# Substitutions in a nanobody against 4-hydroxyphenylacetate 3-monooxygenase reductase

The target was the reductase component of 4-hydroxyphenylacetate 3-monooxygenase from Pseudomonadota.

Target sequence: MSQENEHRLRFRDAMASLPAAVNIITTDGPAGRCGITATAVCSVTDTPPTLLVCINRNSAMNPVFQQNGRLCINVLNHKQEQMARHFAGMTDICMEDRFRVEEWYCGMLGLPVLRHTLTSLAGEIEQIQSIGTHQVYLVQIKQIALSEADNGLIYFKRNFHSLMQEIAAV

Starting nanobody, numbered sequentially along the chain: EVQLVESGGGLVQPGGSLTLSCAASGFIVILDDMAWYRQAPGKKRELVAYIRSSALIIYMKSVKGRFTISRDNAKNSVYLQMNSLRAEDTAVYYCAALDGFDIQIYWGQGTLVTVSS

A model of the two together, with the target as the first chain:
Amino acid sequence: MSQENEHRLRFRDAMASLPAAVNIITTDGPAGRCGITATAVCSVTDTPPTLLVCINRNSAMNPVFQQNGRLCINVLNHKQEQMARHFAGMTDICMEDRFRVEEWYCGMLGLPVLRHTLTSLAGEIEQIQSIGTHQVYLVQIKQIALSEADNGLIYFKRNFHSLMQEIAAV
Amino acid sequence: EVQLVESGGGLVQPGGSLTLSCAASGFIVILDDMAWYRQAPGKKRELVAYIRSSALIIYMKSVKGRFTISRDNAKNSVYLQMNSLRAEDTAVYYCAALDGFDIQIYWGQGTLVTVSS
Repeated sequence: MSQENEHRLRFRDAMASLPAAVNIITTDGPAGRCGITATAVCSVTDTPPTLLVCINRNSAMNPVFQQNGRLCINVLNHKQEQMARHFAGMTDICMEDRFRVEEWYCGMLGLPVLRHTLTSLAGEIEQIQSIGTHQVYLVQIKQIALSEADNGLIYFKRNFHSLMQEIAAV
Repeated sequence: EVQLVESGGGLVQPGGSLTLSCAASGFIVILDDMAWYRQAPGKKRELVAYIRSSALIIYMKSVKGRFTISRDNAKNSVYLQMNSLRAEDTAVYYCAALDGFDIQIYWGQGTLVTVSS
């Protein structure tokens, strides 16, 4: 194994130790409807509200996001692990069947929005930068759906975990 | 895109052995975990054996002691040595690989193993 590959493996192990919120990134439009499970989501600024999303350049879904020019970030709660597994390809459910009408609706910006998330954020892609194997999408958020406080879904040490909030007495 | 190709399936008598191989191909590929799943007719796909790059190995109960999973990271390959085969091991066997960085799993096309007299 080359020294470069050993360094990449160590980096992947290090990133696996960073607990991250689980999202499903979705789009629909002229290029079609798709979605992908991802943790590479980060706020950039609130003036204007902007976040970034990183998508592997070799994903078949990358051209769909680019051509549609808009996307929704669906931030998952602890009860939505199975949906995360679907959009990560961990089940044998095809893309079309993942968008069950009981769970999804055509919502903000005409995008697929997952019901009962912690929050969903819909926006327009303003910039795309290529870095190594990935594209960084800078997304200006146009519409936001918030829900009541709830428990989160975390990816940590290559496994899904429920994050159960604990409220201390005031 | 990552392509996984299985080989080594076939017809074998009860008590026999087979070695399944799976190679990842395409451009530069880093795979964190690799696994074998199987699906018998009319049944759901089930995990058979799992191996992480850090040597964490898991087997389903019915194959433990009979099957051995191994991998060769230099060749981006995973292997399943199947010994003491039984009729209930008949299934299509699928190679799977996890990209833990992008949280995506890749599947092969499957290879048929038939254990019959």

All structures and binding outcomes here were computed predictions, not measurements.

## Gly100Pro + Phe101Trp

Gly100Pro + Phe101Trp, in the binder's CDR3, was expected to leave binding about as it was. Pro100 made a backbone hydrogen bond to target Tyr155 and rested against Arg158. Trp101 kept phenylalanine's contacts with target Phe11, Arg12 and Met15 but lost His134, and the binder's CDR1 contacts rearranged. Gains and losses may have cancelled, and the starting design remained the parent sequence.

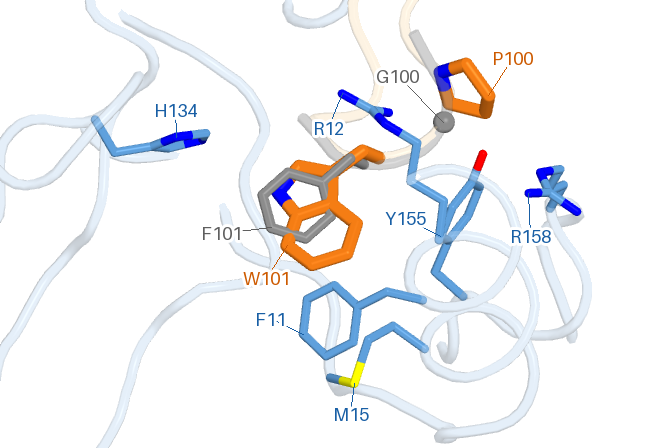
Gly100Pro + Phe101Trp near target Phe11, Arg12, Met15 and Tyr155, with old side chains in gray, new ones in orange and target residues in blue. The close-ups each come from a single predicted structure, whose polar contacts are dashed; the text counts only contacts that most of the models share.

## Arg52Lys

The predicted effect of Arg52Lys, in CDR2, was to improve binding over the parent sequence. The binder's arginine had pressed against target Arg158, bringing positive charges together. Lysine is also positive, but it left that contact and only grazed target Asn159, which probably eased the repulsion. This candidate became the parent sequence.

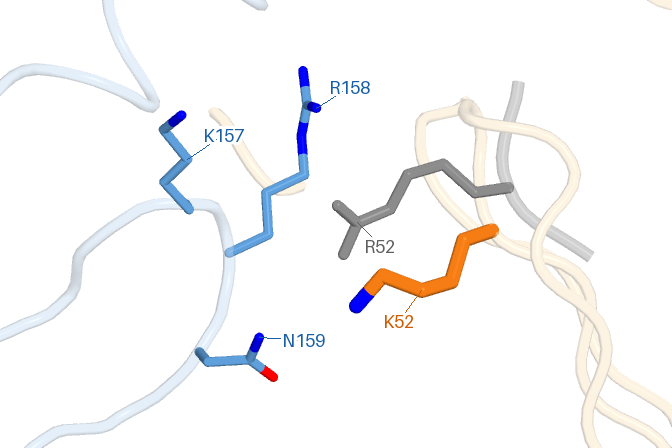
Arg52Lys beside target Lys157, Arg158 and Asn159.

## Asp99Asn + Gly100Val

Asp99Asn + Gly100Val in CDR3 gave what was predicted to be a far poorer binder. Neutral Asn99 lost aspartate's salt bridge to target Arg12, while Val100 added bulk against target Arg12, Ala16 and Arg158. Either the missing charge or crowding could have been responsible, and neither substitution was kept.

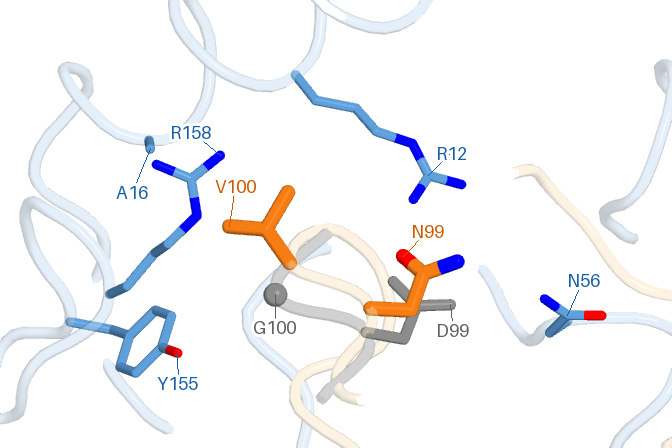
Asp99Asn + Gly100Val near target Arg12, Ala16 and Arg158.

## Ile30Leu + Gln104Val

Ile30Leu + Gln104Val was expected to weaken binding greatly. In the parent sequence, CDR1's Ile30 lay against the target helix bearing Asn5, Arg8, Leu9 and Arg12. CDR3's Gln104 touched target Ile36 and Ala88 and hydrogen-bonded to the Thr37 backbone, which a valine side chain cannot do. The candidate could not be placed reliably on the target, so the cause stayed unresolved.

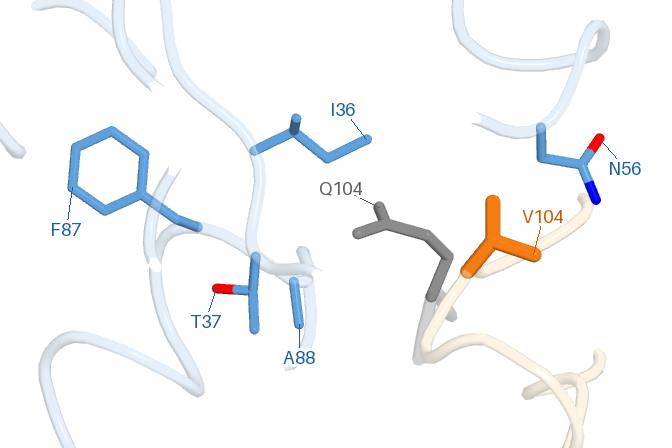
Gln104Val with target Ile36, Thr37 and Ala88.

## Ile103Ser

Relative to the parent sequence, Ile103Ser in CDR3 sharply reduced predicted binding. Isoleucine had nestled against target Thr39 and Tyr155. No dependable bound structure emerged for serine, but a small polar side chain would plausibly leave that surface poorly covered.

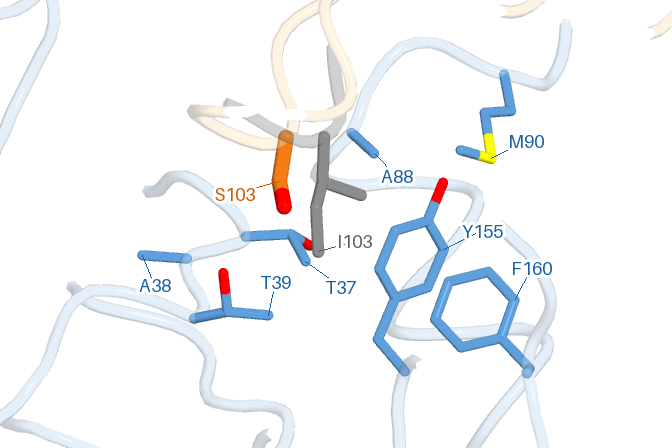
Ile103Ser among target Thr39, Met90, Tyr155 and Phe160.

## Ile103Asn

With Ile103Asn, the nanobody was modelled as a much poorer binder than the parent sequence. Asparagine still touched target Thr39 and Tyr155, and it added hydrogen bonds to Thr39. Together with serine, it suggested a need for a hydrophobic side chain here: burying a polar group strips away its water, a cost that new hydrogen bonds may not repay.

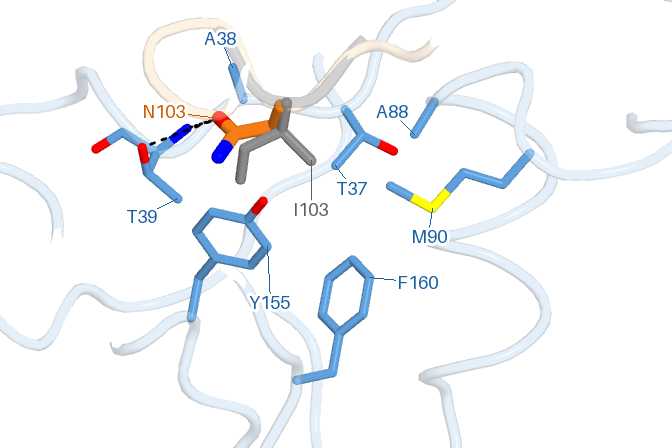
Ile103Asn among target Thr37, Thr39 and Tyr155.

## Ile30Leu + Gly100Thr + Asp102Lys

Ile30Leu + Gly100Thr + Asp102Lys was expected to weaken binding severely. The substitutions reshaped the CDR1 side chain on the target helix, put a branched residue in place of CDR3's glycine, and reversed the charge of an aspartate that had hydrogen-bonded to target Asn56 and His134. The resulting complex was too uncertain to interpret, and no single substitution could be blamed.

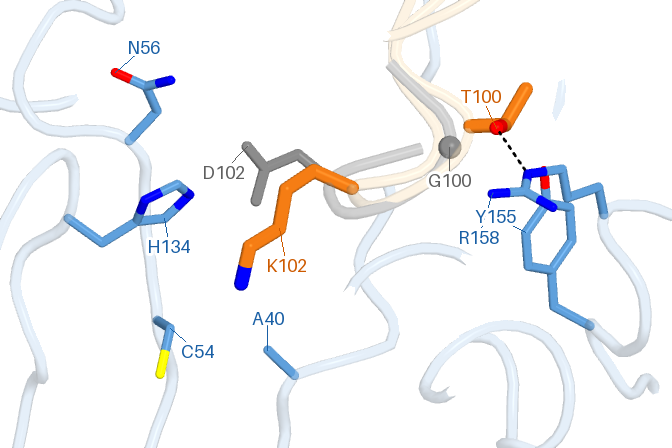
Gly100Thr + Asp102Lys near target Asn56, His134, Tyr155 and Arg158.

## Asp32Phe

What Asp32Phe in CDR1 did to predicted binding was essentially nothing. Aspartate had formed salt bridges with target Arg12 and Arg158, whereas phenylalanine only brushed Arg12. The loop found other contacts that may have compensated: binder Ile30 traded target Arg8 and Arg12 for Met1, binder Leu31 reached Arg8, and the backbone of binder Gly26 hydrogen-bonded to target Asn58. The parent sequence was retained.

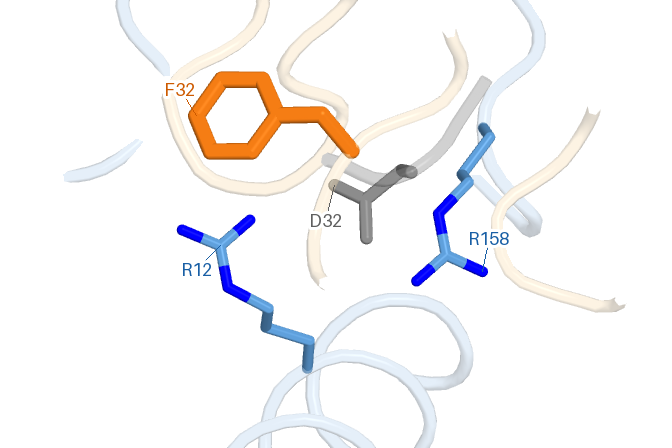
Asp32Phe beside target Arg12 and Arg158.

## Asp102Ala

Asp102Ala in CDR3 made a far poorer binder in the prediction. Alanine cannot supply aspartate's hydrogen bonds to target Asn56 and His134. Although the candidate's placement was unreliable, this lone substitution suggested that those polar contacts helped anchor the loop.

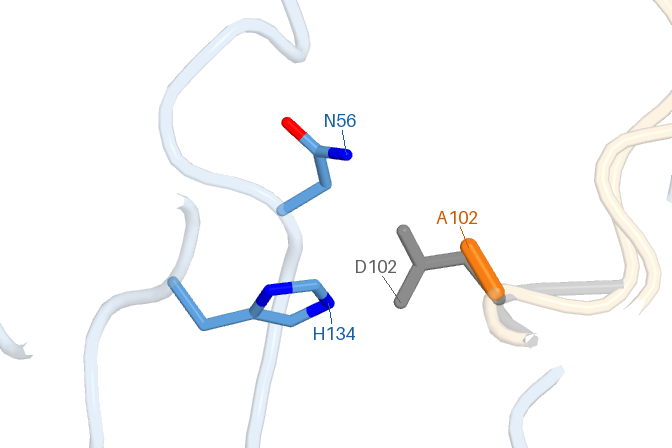
Asp102Ala with target Asn56 and His134.

## Gly100Ile

Gly100Ile was expected to weaken binding greatly. Glycine had hardly met the target, while isoleucine pushed against its Arg12 and Arg158. Around that Arg158, binder Asp32 lost its packing, Asp33 gained a salt bridge and Lys52 brought a like charge close. Since proline had been tolerated alongside Trp101, the trouble may have been a side chain branching next to the backbone, which can strain a tight loop.

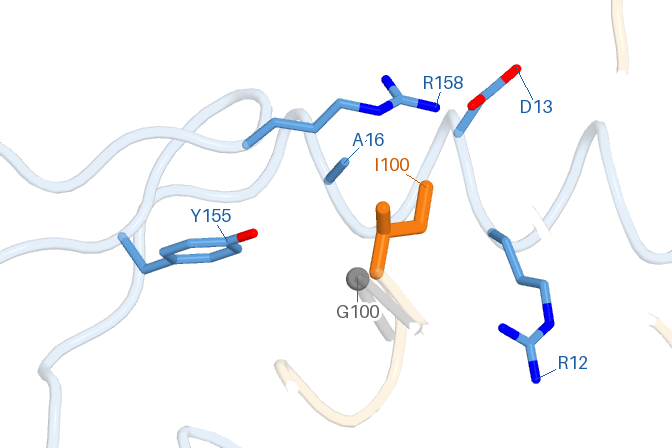
Gly100Ile near target Arg12, Ala16, Tyr155 and Arg158.

## Leu98Tyr

The computed effect of Leu98Tyr, in CDR3, was to reduce binding. Leucine had only skimmed target Met90 and Tyr155, whereas tyrosine leaned on Met90 and hydrogen-bonded to Tyr155. These apparently favorable contacts did not explain the decline.

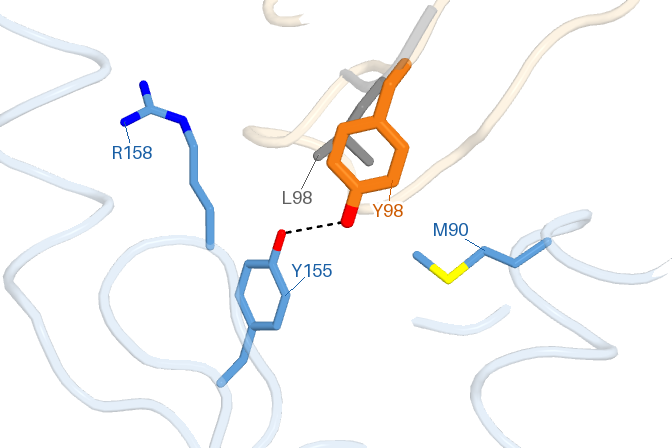
Leu98Tyr beside target Met90, Tyr155 and Arg158.

## Phe101Asp + Ile103Phe + Ile105His

Phe101Asp + Ile103Phe + Ile105His in CDR3 yielded a predicted poorer binder than the parent sequence. Asp101 exchanged aromatic packing against target Phe11, Met15 and His134 for salt bridges with Arg12 and Arg158. Phe103 spread over target Thr37, Ala88, Met90, Tyr155 and Phe160, and His105 bonded to the backbone of target Gly89 instead of Ala88. The whole binder also shifted, which obscured the individual effects.

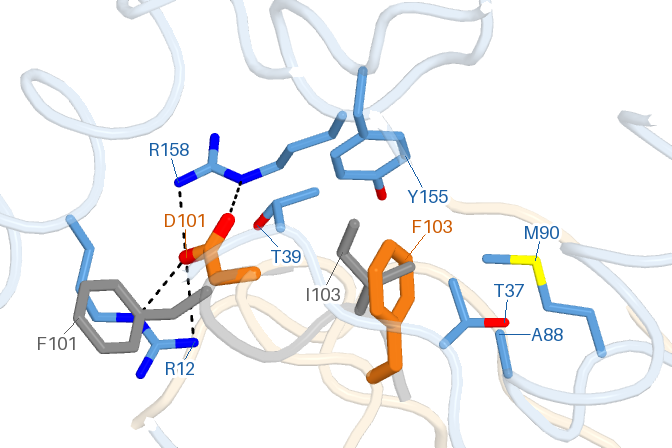
Phe101Asp + Ile103Phe among target Arg12, Met90, Tyr155 and Arg158.

## Phe101Val

Phe101Val was expected to weaken binding. Valine touched target Arg12 but no longer reached Phe11, Met15 or His134. Being hydrophobic was apparently not enough, and this patch seemed to need the reach and broad face of a ring.

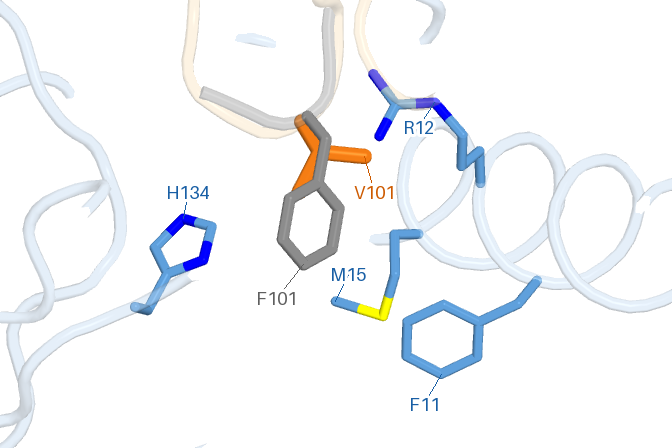
Phe101Val facing target Phe11, Arg12, Met15 and His134.

## Ile30Phe + Gly100Ile

Compared with the parent sequence, Ile30Phe + Gly100Ile cut predicted binding steeply. Phe30 left the target helix for Met1, and binder Leu31 took over the contacts with target Asn5, Arg8 and Leu9. Ile100 again met target Arg158, which lost its salt bridge to binder Asp32. Gly100Ile had been very damaging alone, so it may have accounted for the result.

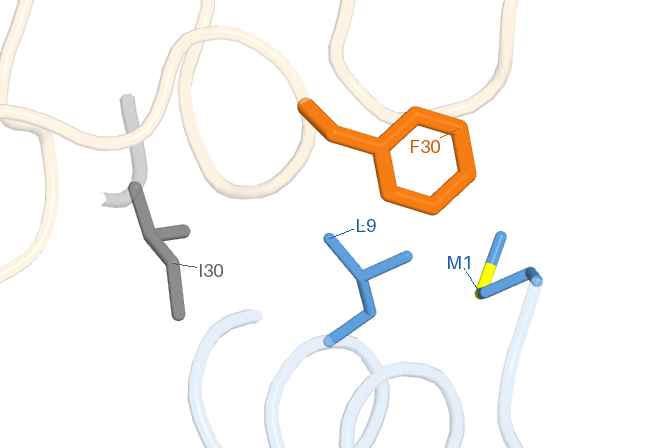
Ile30Phe near target Met1 and Leu9, with the old binder overlaid on the new pose.

## Phe101Trp + Ile105Met

Phe101Trp + Ile105Met gave a binder predicted to be better than the parent sequence. Trp101 held target Phe11 and Met15, gaining Arg12 and losing His134. Met105 preserved isoleucine's backbone hydrogen bond with target Ala88 and its contact with Met90. The larger ring or the more flexible methionine may have fitted more closely, but neither was tested alone. Both joined Lys52 in the new parent sequence.

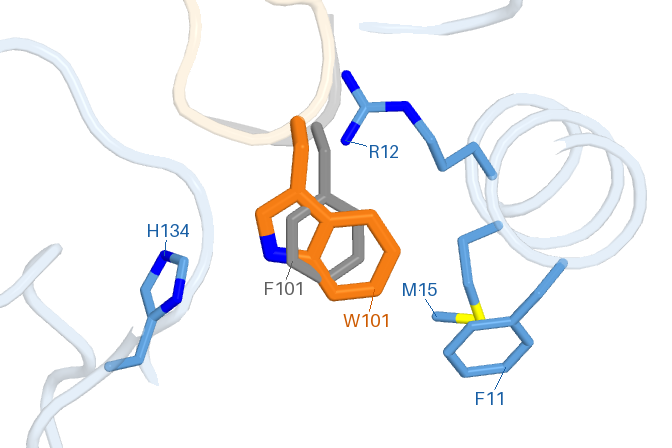
Phe101Trp against target Phe11, Arg12, Met15 and His134.

## Asp32Phe + Leu98Phe + Trp101Tyr

Asp32Phe + Leu98Phe + Trp101Tyr was expected to improve binding. Tyr101 recovered target His134 while keeping Phe11, Arg12 and Met15. Phe98 settled against target Met90, as tyrosine had, but had no hydroxyl to accommodate. Phe32 again gave up the salt bridges, as binder Ile30 moved to target Met1 and binder Leu31 covered target Arg8 and Leu9. Asp32Phe had been neutral in an earlier parent sequence, which hinted at a CDR3 contribution without proving it. All three substitutions were carried forward.

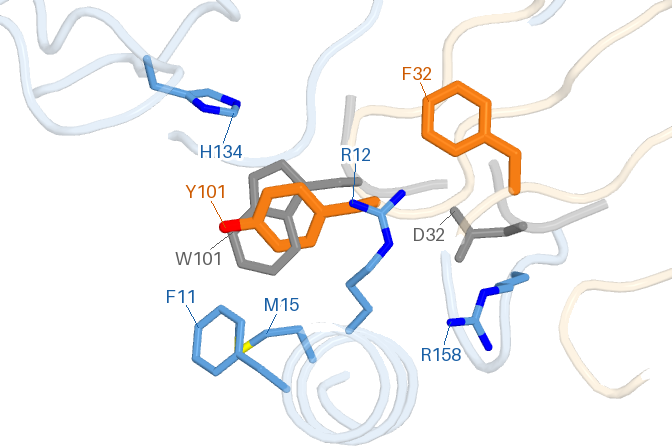
Asp32Phe + Trp101Tyr with target Phe11, Arg12, Met15, His134 and Arg158.

## The final design

The best design carried Asp32Phe + Arg52Lys + Leu98Phe + Phe101Tyr + Ile105Met. It was predicted to bind far better than the starting nanobody, and its interface was modelled with confidence.

Final sequence: EVQLVESGGGLVQPGGSLTLSCAASGFIVILFDMAWYRQAPGKKRELVAYIKSSALIIYMKSVKGRFTISRDNAKNSVYLQMNSLRAEDTAVYYCAAFDGYDIQMYWGQGTLVTVSS

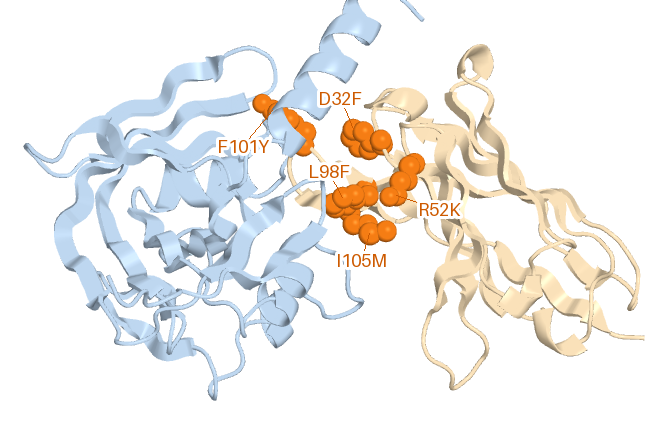
The final complex, with the target in pale blue, the binder in pale orange and side chains that differ from the start as orange spheres.

## What this target wanted from a binder

The predictions favored an interface carried mainly by CDR3. Binder position 101 did best with an aromatic ring against target Phe11 and Met15, and position 103 with hydrophobic isoleucine against target Thr39 and Tyr155. Phe98 and Met105 provided nonpolar contact with target Met90, though each succeeded only as part of a combination.

Among polar contacts, the clearest case was for keeping binder Asp102 beside target Asn56 and His134. The best design also retained Asp99, paired with target Arg12, and Gln104, bonded to the target's Thr37 backbone, although neither was ever substituted alone. Outside CDR3, the predictions preferred lysine to arginine at binder position 52, near target Arg158, and tolerated losing the Asp32 salt bridges while hydrophobic CDR1 residues still covered the target helix.

The choices that the predictions disfavored were isoleucine and probably other beta-branched residues at binder position 100, valine at 101, serine or asparagine at 103, and tyrosine at 98. Added hydrogen bonds or salt bridges were not in themselves a sign of better predicted binding.